The binder covers a mostly helical surface of a STAS domain-containing protein from Betaproteobacteria, where leucines and a phenylalanine lie among polar and charged side chains.

Target sequence: MPTSAARLALLEEMTIYQAQAQKAQLLAALAATEALDLDLAAVPEIDTAGLQLLLLLKREALQQGKQLTIVGHSPNVQRVLDFCHLASVFGDPMLISAQG

Starting minibinder, 93 residues: SEEDEILSSLFSKKEIALIKKLGDKQDAKAIKEMAKFIKSLSKKKRAKARKALHGYIKDFQKNAGKIDFSEYYGKNIHLFFFFNTVIKVRAAE

In silico complex, binder last:
Amino acid sequence: MPTSAARLALLEEMTIYQAQAQKAQLLAALAATEALDLDLAAVPEIDTAGLQLLLLLKREALQQGKQLTIVGHSPNVQRVLDFCHLASVFGDPMLISAQG
Amino acid sequence: SEEDEILSSLFSKKEIALIKKLGDKQDAKAIKEMAKFIKSLSKKKRAKARKALHGYIKDFQKNAGKIDFSEYYGKNIHLFFFFNTVIKVRAAE
Repeated sequence: MPTSAARLALLEEMTIYQAQAQKAQLLAALAATEALDLDLAAVPEIDTAGLQLLLLLKREALQQGKQLTIVGHSPNVQRVLDFCHLASVFGDPMLISAQG
Repeated sequence: SEEDEILSSLFSKKEIALIKKLGDKQDAKAIKEMAKFIKSLSKKKRAKARKALHGYIKDFQKNAGKIDFSEYYGKNIHLFFFFNTVIKVRAAE
């Protein structure tokens, strides 16, 4: 990597109630870097709005030629991503290792 | 509306009325009753509901940069309540 990845840890639920504010936060973080490491280990819950937000962020990174890596998942986030068949969309081998 | 189209593709008018009643409330009792409804669905109907959820999520990506989440959720509140309960019930399986 020509520069180190920026890191952002989310500390709240990724639900409809947080989605608009989290959209602004995540897009700003992505805009400021060429590589973003997103840590979701402290996110206790995710709903359909949260899933849509992660997919938005992934698409935006791909369109700008930037790297997005999800570097951690809470157990609940992992279960929801697996249920919705979205774990592979982010191409993150840590999703597989966090299945415990 | 978008939620009406999706719900009509999956459920009868009677079932949609129940989903809307519970989605208007969203209290603890409504959550329990929605979970019970979802658990009572046939395997075929549950599979259709999951496929509809995946399609809904994928279609969102087409407009993701332009969508105000509060506005979008408010227009589809019954569908979001249903899908979020599906996730909660089915992800625990």

Every structure and binding effect described here is computed rather than measured. Each design is compared with its parent, the best design up to that point.

## Design 1: position 60

With phenylalanine 60 to tyrosine, interaction with the target is predicted to be favoured. Both rings pack against target Gln52 from binder helix 4. The hydroxyl may suit that polar neighbour, although no new hydrogen bond appears. Tyr60 is carried forward.

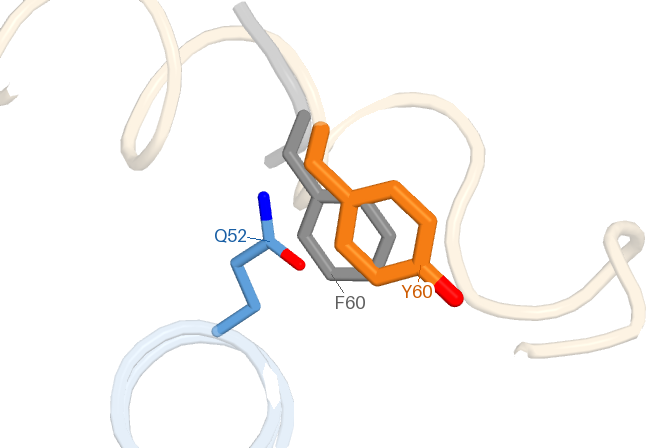
Phenylalanine 60 to tyrosine beside target Gln52, with the old side chain gray, the new one orange and the target blue. The close-ups each come from a single predicted structure, whose polar contacts are dashed; some don't hold up in repeat predictions, and the text doesn't count them.

## Design 2: positions 60 and 90

The variant with tyrosine 60 to phenylalanine and arginine 90 to serine is expected to lose affinity. The positions still touch target Gln52 and Phe83, respectively, and binder Lys88 gains a salt bridge to target Glu45. Undoing the previous mutation could explain the loss, so serine's effect is unclear.

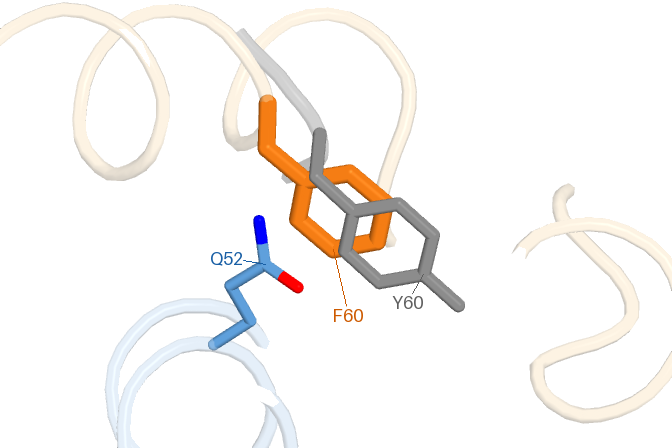
Tyrosine 60 to phenylalanine beside target Gln52.

## Design 3: positions 57 and 60

The binder with isoleucine 57 to leucine and tyrosine 60 to leucine underperforms the parent in modelled binding. Position 57, on helix 4, trades target Gln52 for Cys84 while keeping Leu51 and Leu55. Binder Leu60 still meets target Gln52, but may cover it less well than a ring.

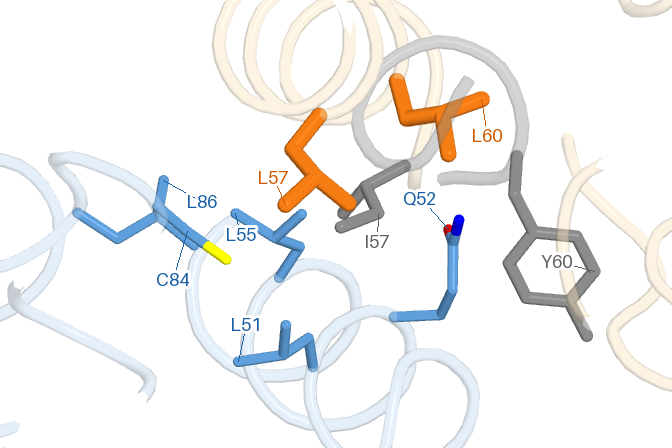
Isoleucine 57 and tyrosine 60 to leucine, near target Leu51, Gln52, Leu55 and Cys84.

## Design 4: positions 54 and 64

With histidine 54 to glutamine and alanine 64 to glutamate, both on helix 4, predicted binding is essentially unaffected. Glutamine hydrogen-bonds to target His85 and the Cys84 backbone, where histidine only grazes, while glutamate brushes target Leu56 and Arg59. The new bonds may merely replace bonds to water. Neither mutation is kept.

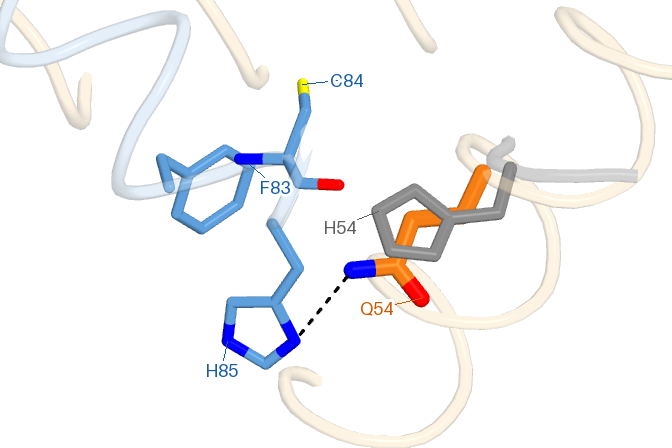
Histidine 54 to glutamine beside target Cys84 and His85.

## Design 5: position 91

The alanine 91 to leucine variant is predicted to lose affinity. On helix 6, leucine packs against target Arg79 and Val80, which alanine scarcely reaches. These fuller contacts do not explain the loss.

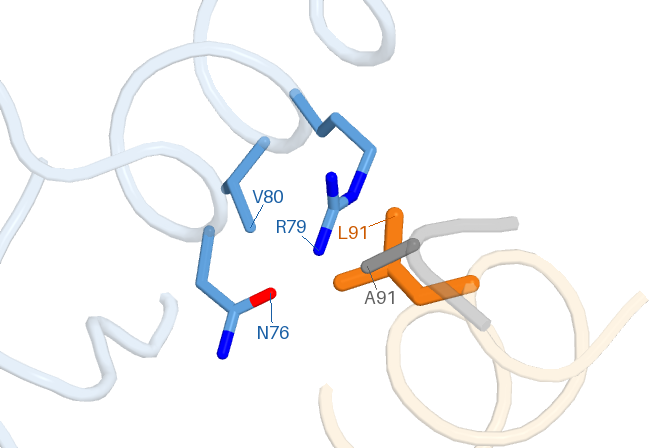
Alanine 91 to leucine beside target Arg79 and Val80.

## Design 6: position 61

The binder with glutamine 61 to leucine is expected to bind less well than the parent. This helix 4 position keeps its contact with target Leu55 and its backbone hydrogen bond to Arg59, and adds Leu56. A polar side chain may be preferable so near the charged arginine.

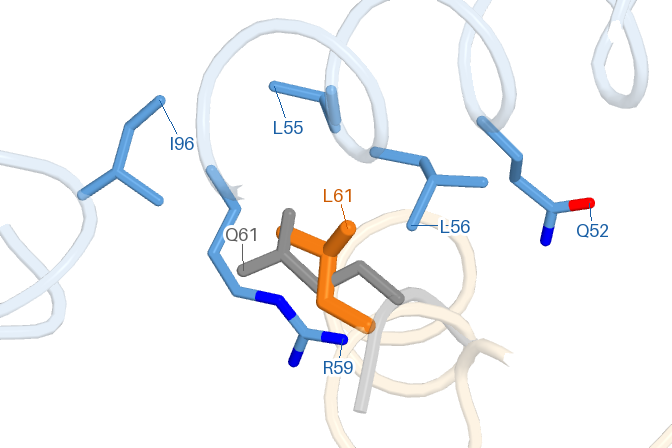
Glutamine 61 to leucine among target Leu55, Leu56 and Arg59.

## Design 7: position 84

With asparagine 84 to arginine, the computed interaction is strongly disfavoured. From helix 6, asparagine packs against target Asp47 and Thr48 and hydrogen-bonds to both the backbone and side chain of Thr48. Arginine retains only the Asp47 contact, and its opposite charge apparently cannot replace the short amide's fit.

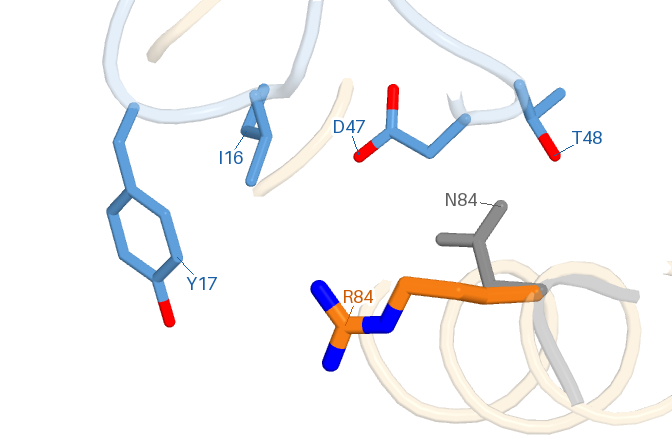
Asparagine 84 to arginine beside target Asp47 and Thr48.

## Design 8: positions 80 and 84

The variant with phenylalanine 80 to serine and asparagine 84 to tyrosine is predicted to lose much affinity. Both original residues meet target Thr48 from helix 6. The variant cannot be placed reliably, so its contacts are unknown, though losing asparagine's hydrogen bonds is a plausible cause.

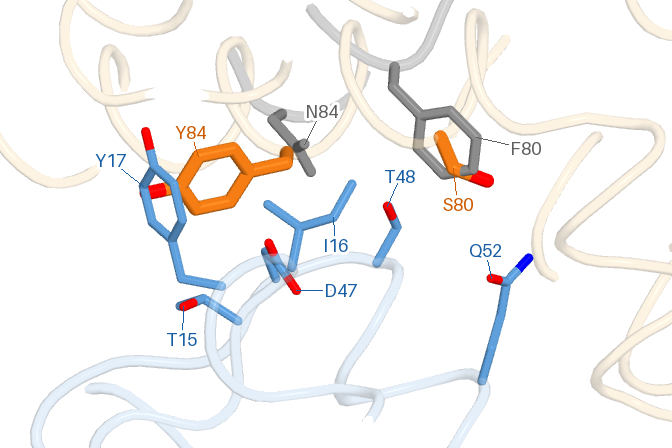
Phenylalanine 80 to serine and asparagine 84 to tyrosine, near target Asp47 and Thr48.

## Design 9: position 50

The binder with arginine 50 to alanine trails the parent in predicted affinity. Arginine reaches from helix 4 to pack against target Phe83 and His85, hydrogen-bonding to His85 and the Phe83 backbone. Alanine keeps only the Phe83 packing, suggesting that length and hydrogen-bond donors matter here.

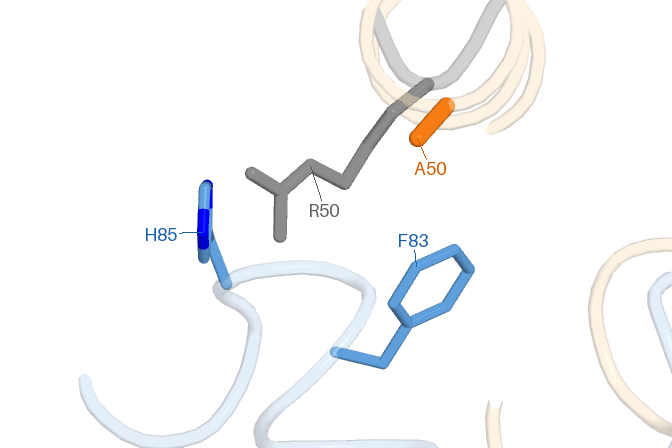
Arginine 50 to alanine beside target Phe83 and His85.

## Design 10: positions 57 and 80

With isoleucine 57 to leucine and phenylalanine 80 to asparagine, interaction is expected to be favoured. Leucine gives up target Leu55 but adds Thr48 and Cys84, while asparagine replaces ring packing on Thr48 with a hydrogen bond. An amide plausibly suits threonine's hydroxyl, but neither mutation is tested alone. Both are carried forward.

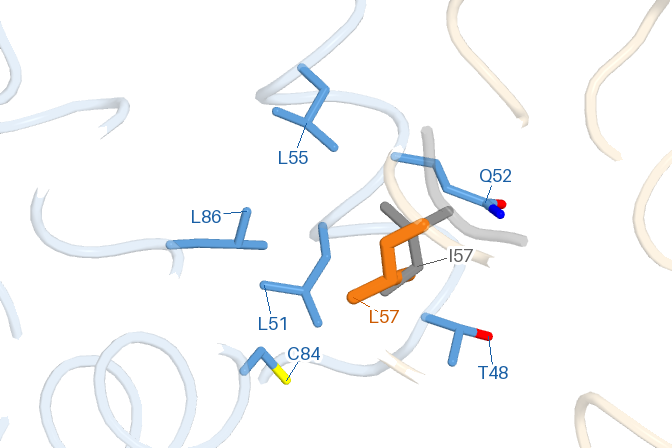
Isoleucine 57 to leucine among target Thr48, Leu51, Gln52 and Cys84.

## Design 11: positions 50 and 84

The variant with arginine 50 to phenylalanine and asparagine 84 to glutamine loses predicted affinity sharply. Phenylalanine rests on target Phe83 and Cys84 but cannot donate arginine's hydrogen bond. Glutamine, just one carbon longer than asparagine, keeps target Asp47 yet loses Thr48 entirely. Both losses may contribute.

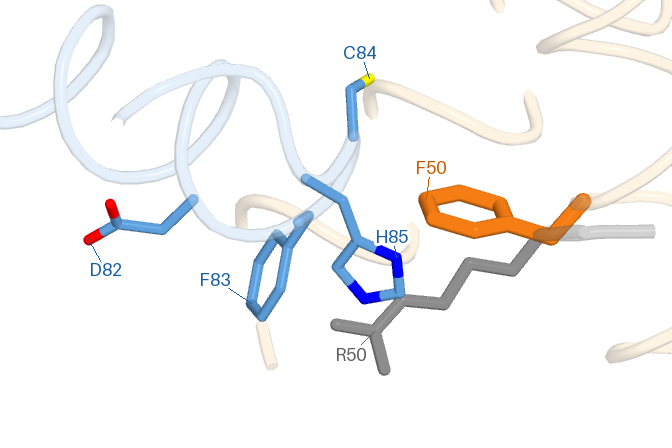
Arginine 50 to phenylalanine beside target Phe83 and Cys84.

## Design 12: positions 58 and 86

The binder with lysine 58 to methionine and valine 86 to leucine is predicted to outbind the parent. On helix 4, methionine packs against target Leu55, which lysine hardly reaches. On helix 6, leucine keeps valine's contact with target Phe83, and neighbouring Ile87 gains target Cys84. Better hydrophobic coverage is the likely reason, and both mutations are kept.

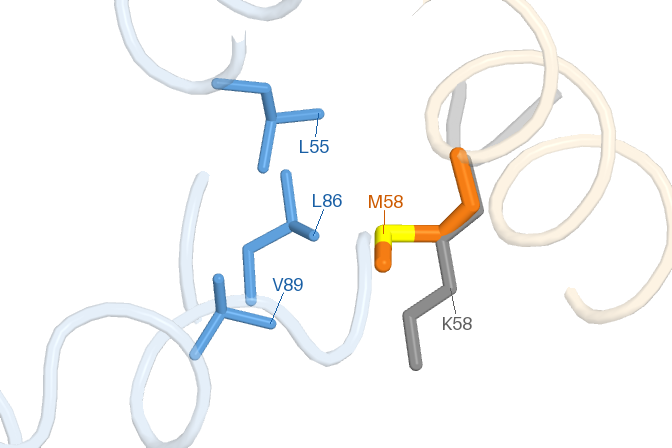
Lysine 58 to methionine beside target Leu55, Leu86 and Val89.

## Design 13: positions 54 and 91

With histidine 54 to leucine and alanine 91 to methionine, the modelled interaction is disfavoured. In this parent, histidine hydrogen-bonds to the target Cys84 backbone, which leucine's side chain cannot do. Methionine only skims target Phe83, whereas alanine now sits against Val80 and Phe83. Either mutation could be responsible.

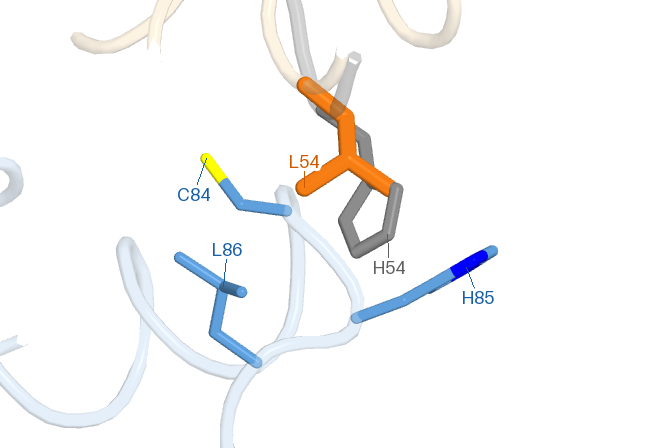
Histidine 54 to leucine beside target Cys84, His85 and Leu86.

## Design 14: position 91

The alanine 91 to leucine variant is expected to roughly keep the current parent's affinity. Leucine holds target Val80 and exchanges Phe83 for Arg79. The contrast with design 5 suggests that its effect depends on the surrounding residues. Alanine stays.

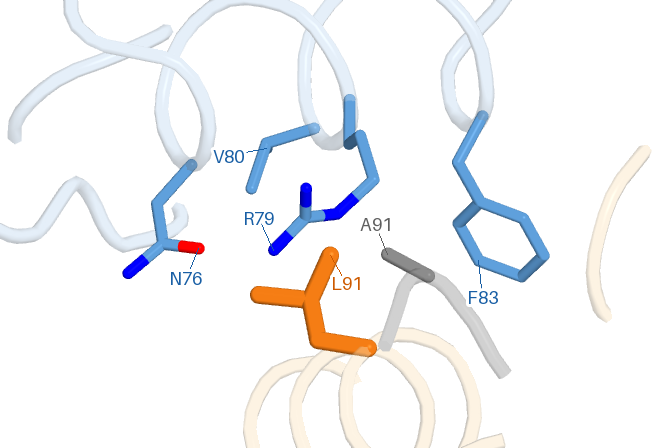
Alanine 91 to leucine near target Arg79, Val80 and Phe83.

## Design 15: position 60

The binder with tyrosine 60 to phenylalanine about matches the parent in computed binding. Either ring lies against target Gln52, and the contacts do not explain why tyrosine's earlier advantage disappears. Tyrosine is retained.

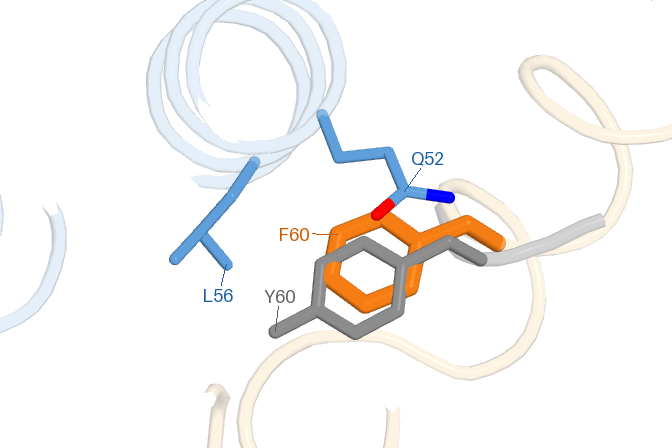
Tyrosine 60 to phenylalanine beside target Gln52 and Leu56.

## Design 16: positions 57 and 84

With leucine 57 to tryptophan and asparagine 84 to histidine, interaction is predicted to be strongly disfavoured. No trustworthy arrangement of the complex emerges. Tryptophan may overfill leucine's space among target Thr48, Leu51, Gln52 and Cys84, but losing asparagine's bonds to Thr48 could suffice.

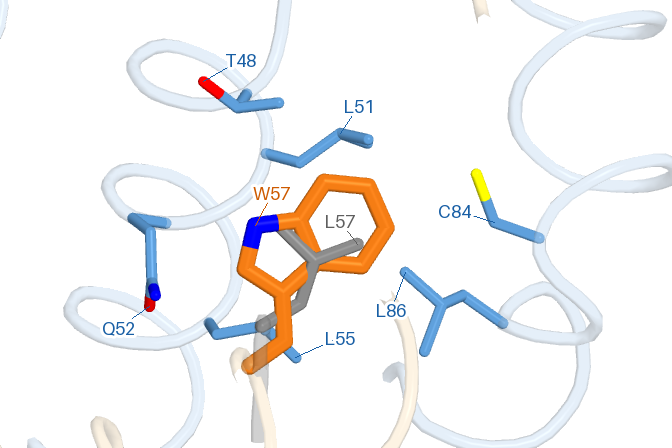
Leucine 57 to tryptophan with target Thr48, Leu51, Gln52 and Cys84.

## Design 17: positions 50 and 86

The variant with arginine 50 to lysine and leucine 86 to phenylalanine keeps about the parent's predicted affinity. Lysine, another long cationic donor, preserves hydrogen bonds to target Phe83 and His85, though not Asp82. Phenylalanine meets target Phe83 as leucine does. Neither mutation is adopted.

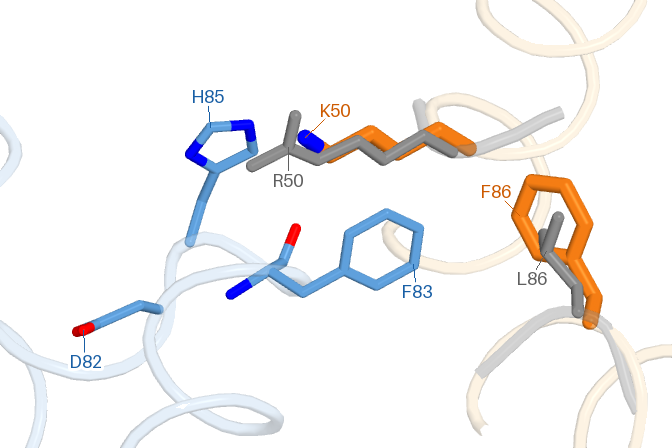
Arginine 50 to lysine and leucine 86 to phenylalanine, around target Asp82, Phe83 and His85.

## Design 18: position 69

The binder with phenylalanine 69 to valine is expected to outbind the parent. On helix 5, valine keeps target Ala49 and Leu53 but releases Ala19, Lys23 and Gln52. Binder Asp68 gains a salt bridge to target Lys23, and binder Tyr72 reaches target Gln52, so the smaller residue may make room for its neighbours. Valine is kept.

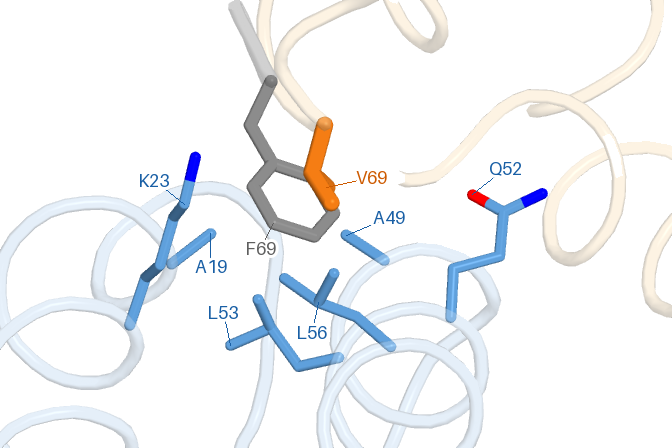
Phenylalanine 69 to valine among target Lys23, Ala49, Gln52 and Leu53.

## What the predictions favour

Design 18 is the best overall, with far better predicted binding than the start. It differs by carrying Leu57, Met58, Tyr60, Val69, Asn80 and Leu86.

Final sequence: SEEDEILSSLFSKKEIALIKKLGDKQDAKAIKEMAKFIKSLSKKKRAKARKALHGYLMDYQKNAGKIDVSEYYGKNIHLNFFFNTLIKVRAAE

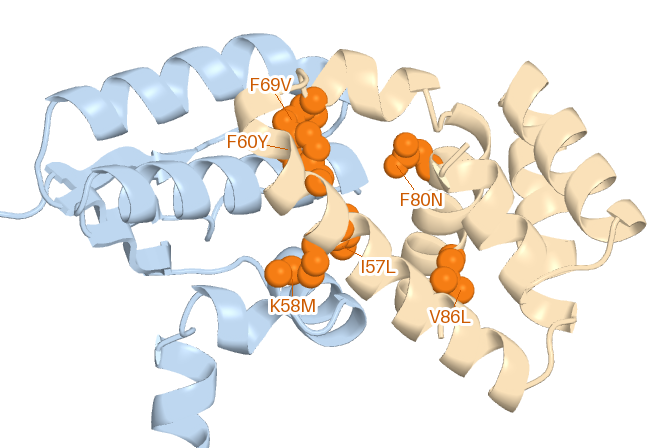
The final complex, with the target pale blue, the binder pale orange and side chains that differ from the start as orange spheres.

Above all, the predictions favour asparagine at binder position 84, hydrogen-bonded to target Thr48. Every design that replaces it fares far worse. They also favour a long donor, arginine or lysine, at 50 for target Phe83 and His85, histidine or glutamine at 54 for the target Cys84 backbone, and glutamine at 61.

Around these polar contacts, moderate hydrophobic packing is preferred. Binder Leu57 with Asn80 serves the area around target Thr48, and binder Met58 with Leu86 covers target Leu55 and Phe83, each supported only as a pair. An aromatic ring at 60 suits target Gln52, and compact valine at 69 suits target Ala49 and Leu53.

The predictions argue against swapping the binder's polar residues at 50, 54, 61 or 84 for hydrophobic ones, and show no benefit from enlarging its Ala91.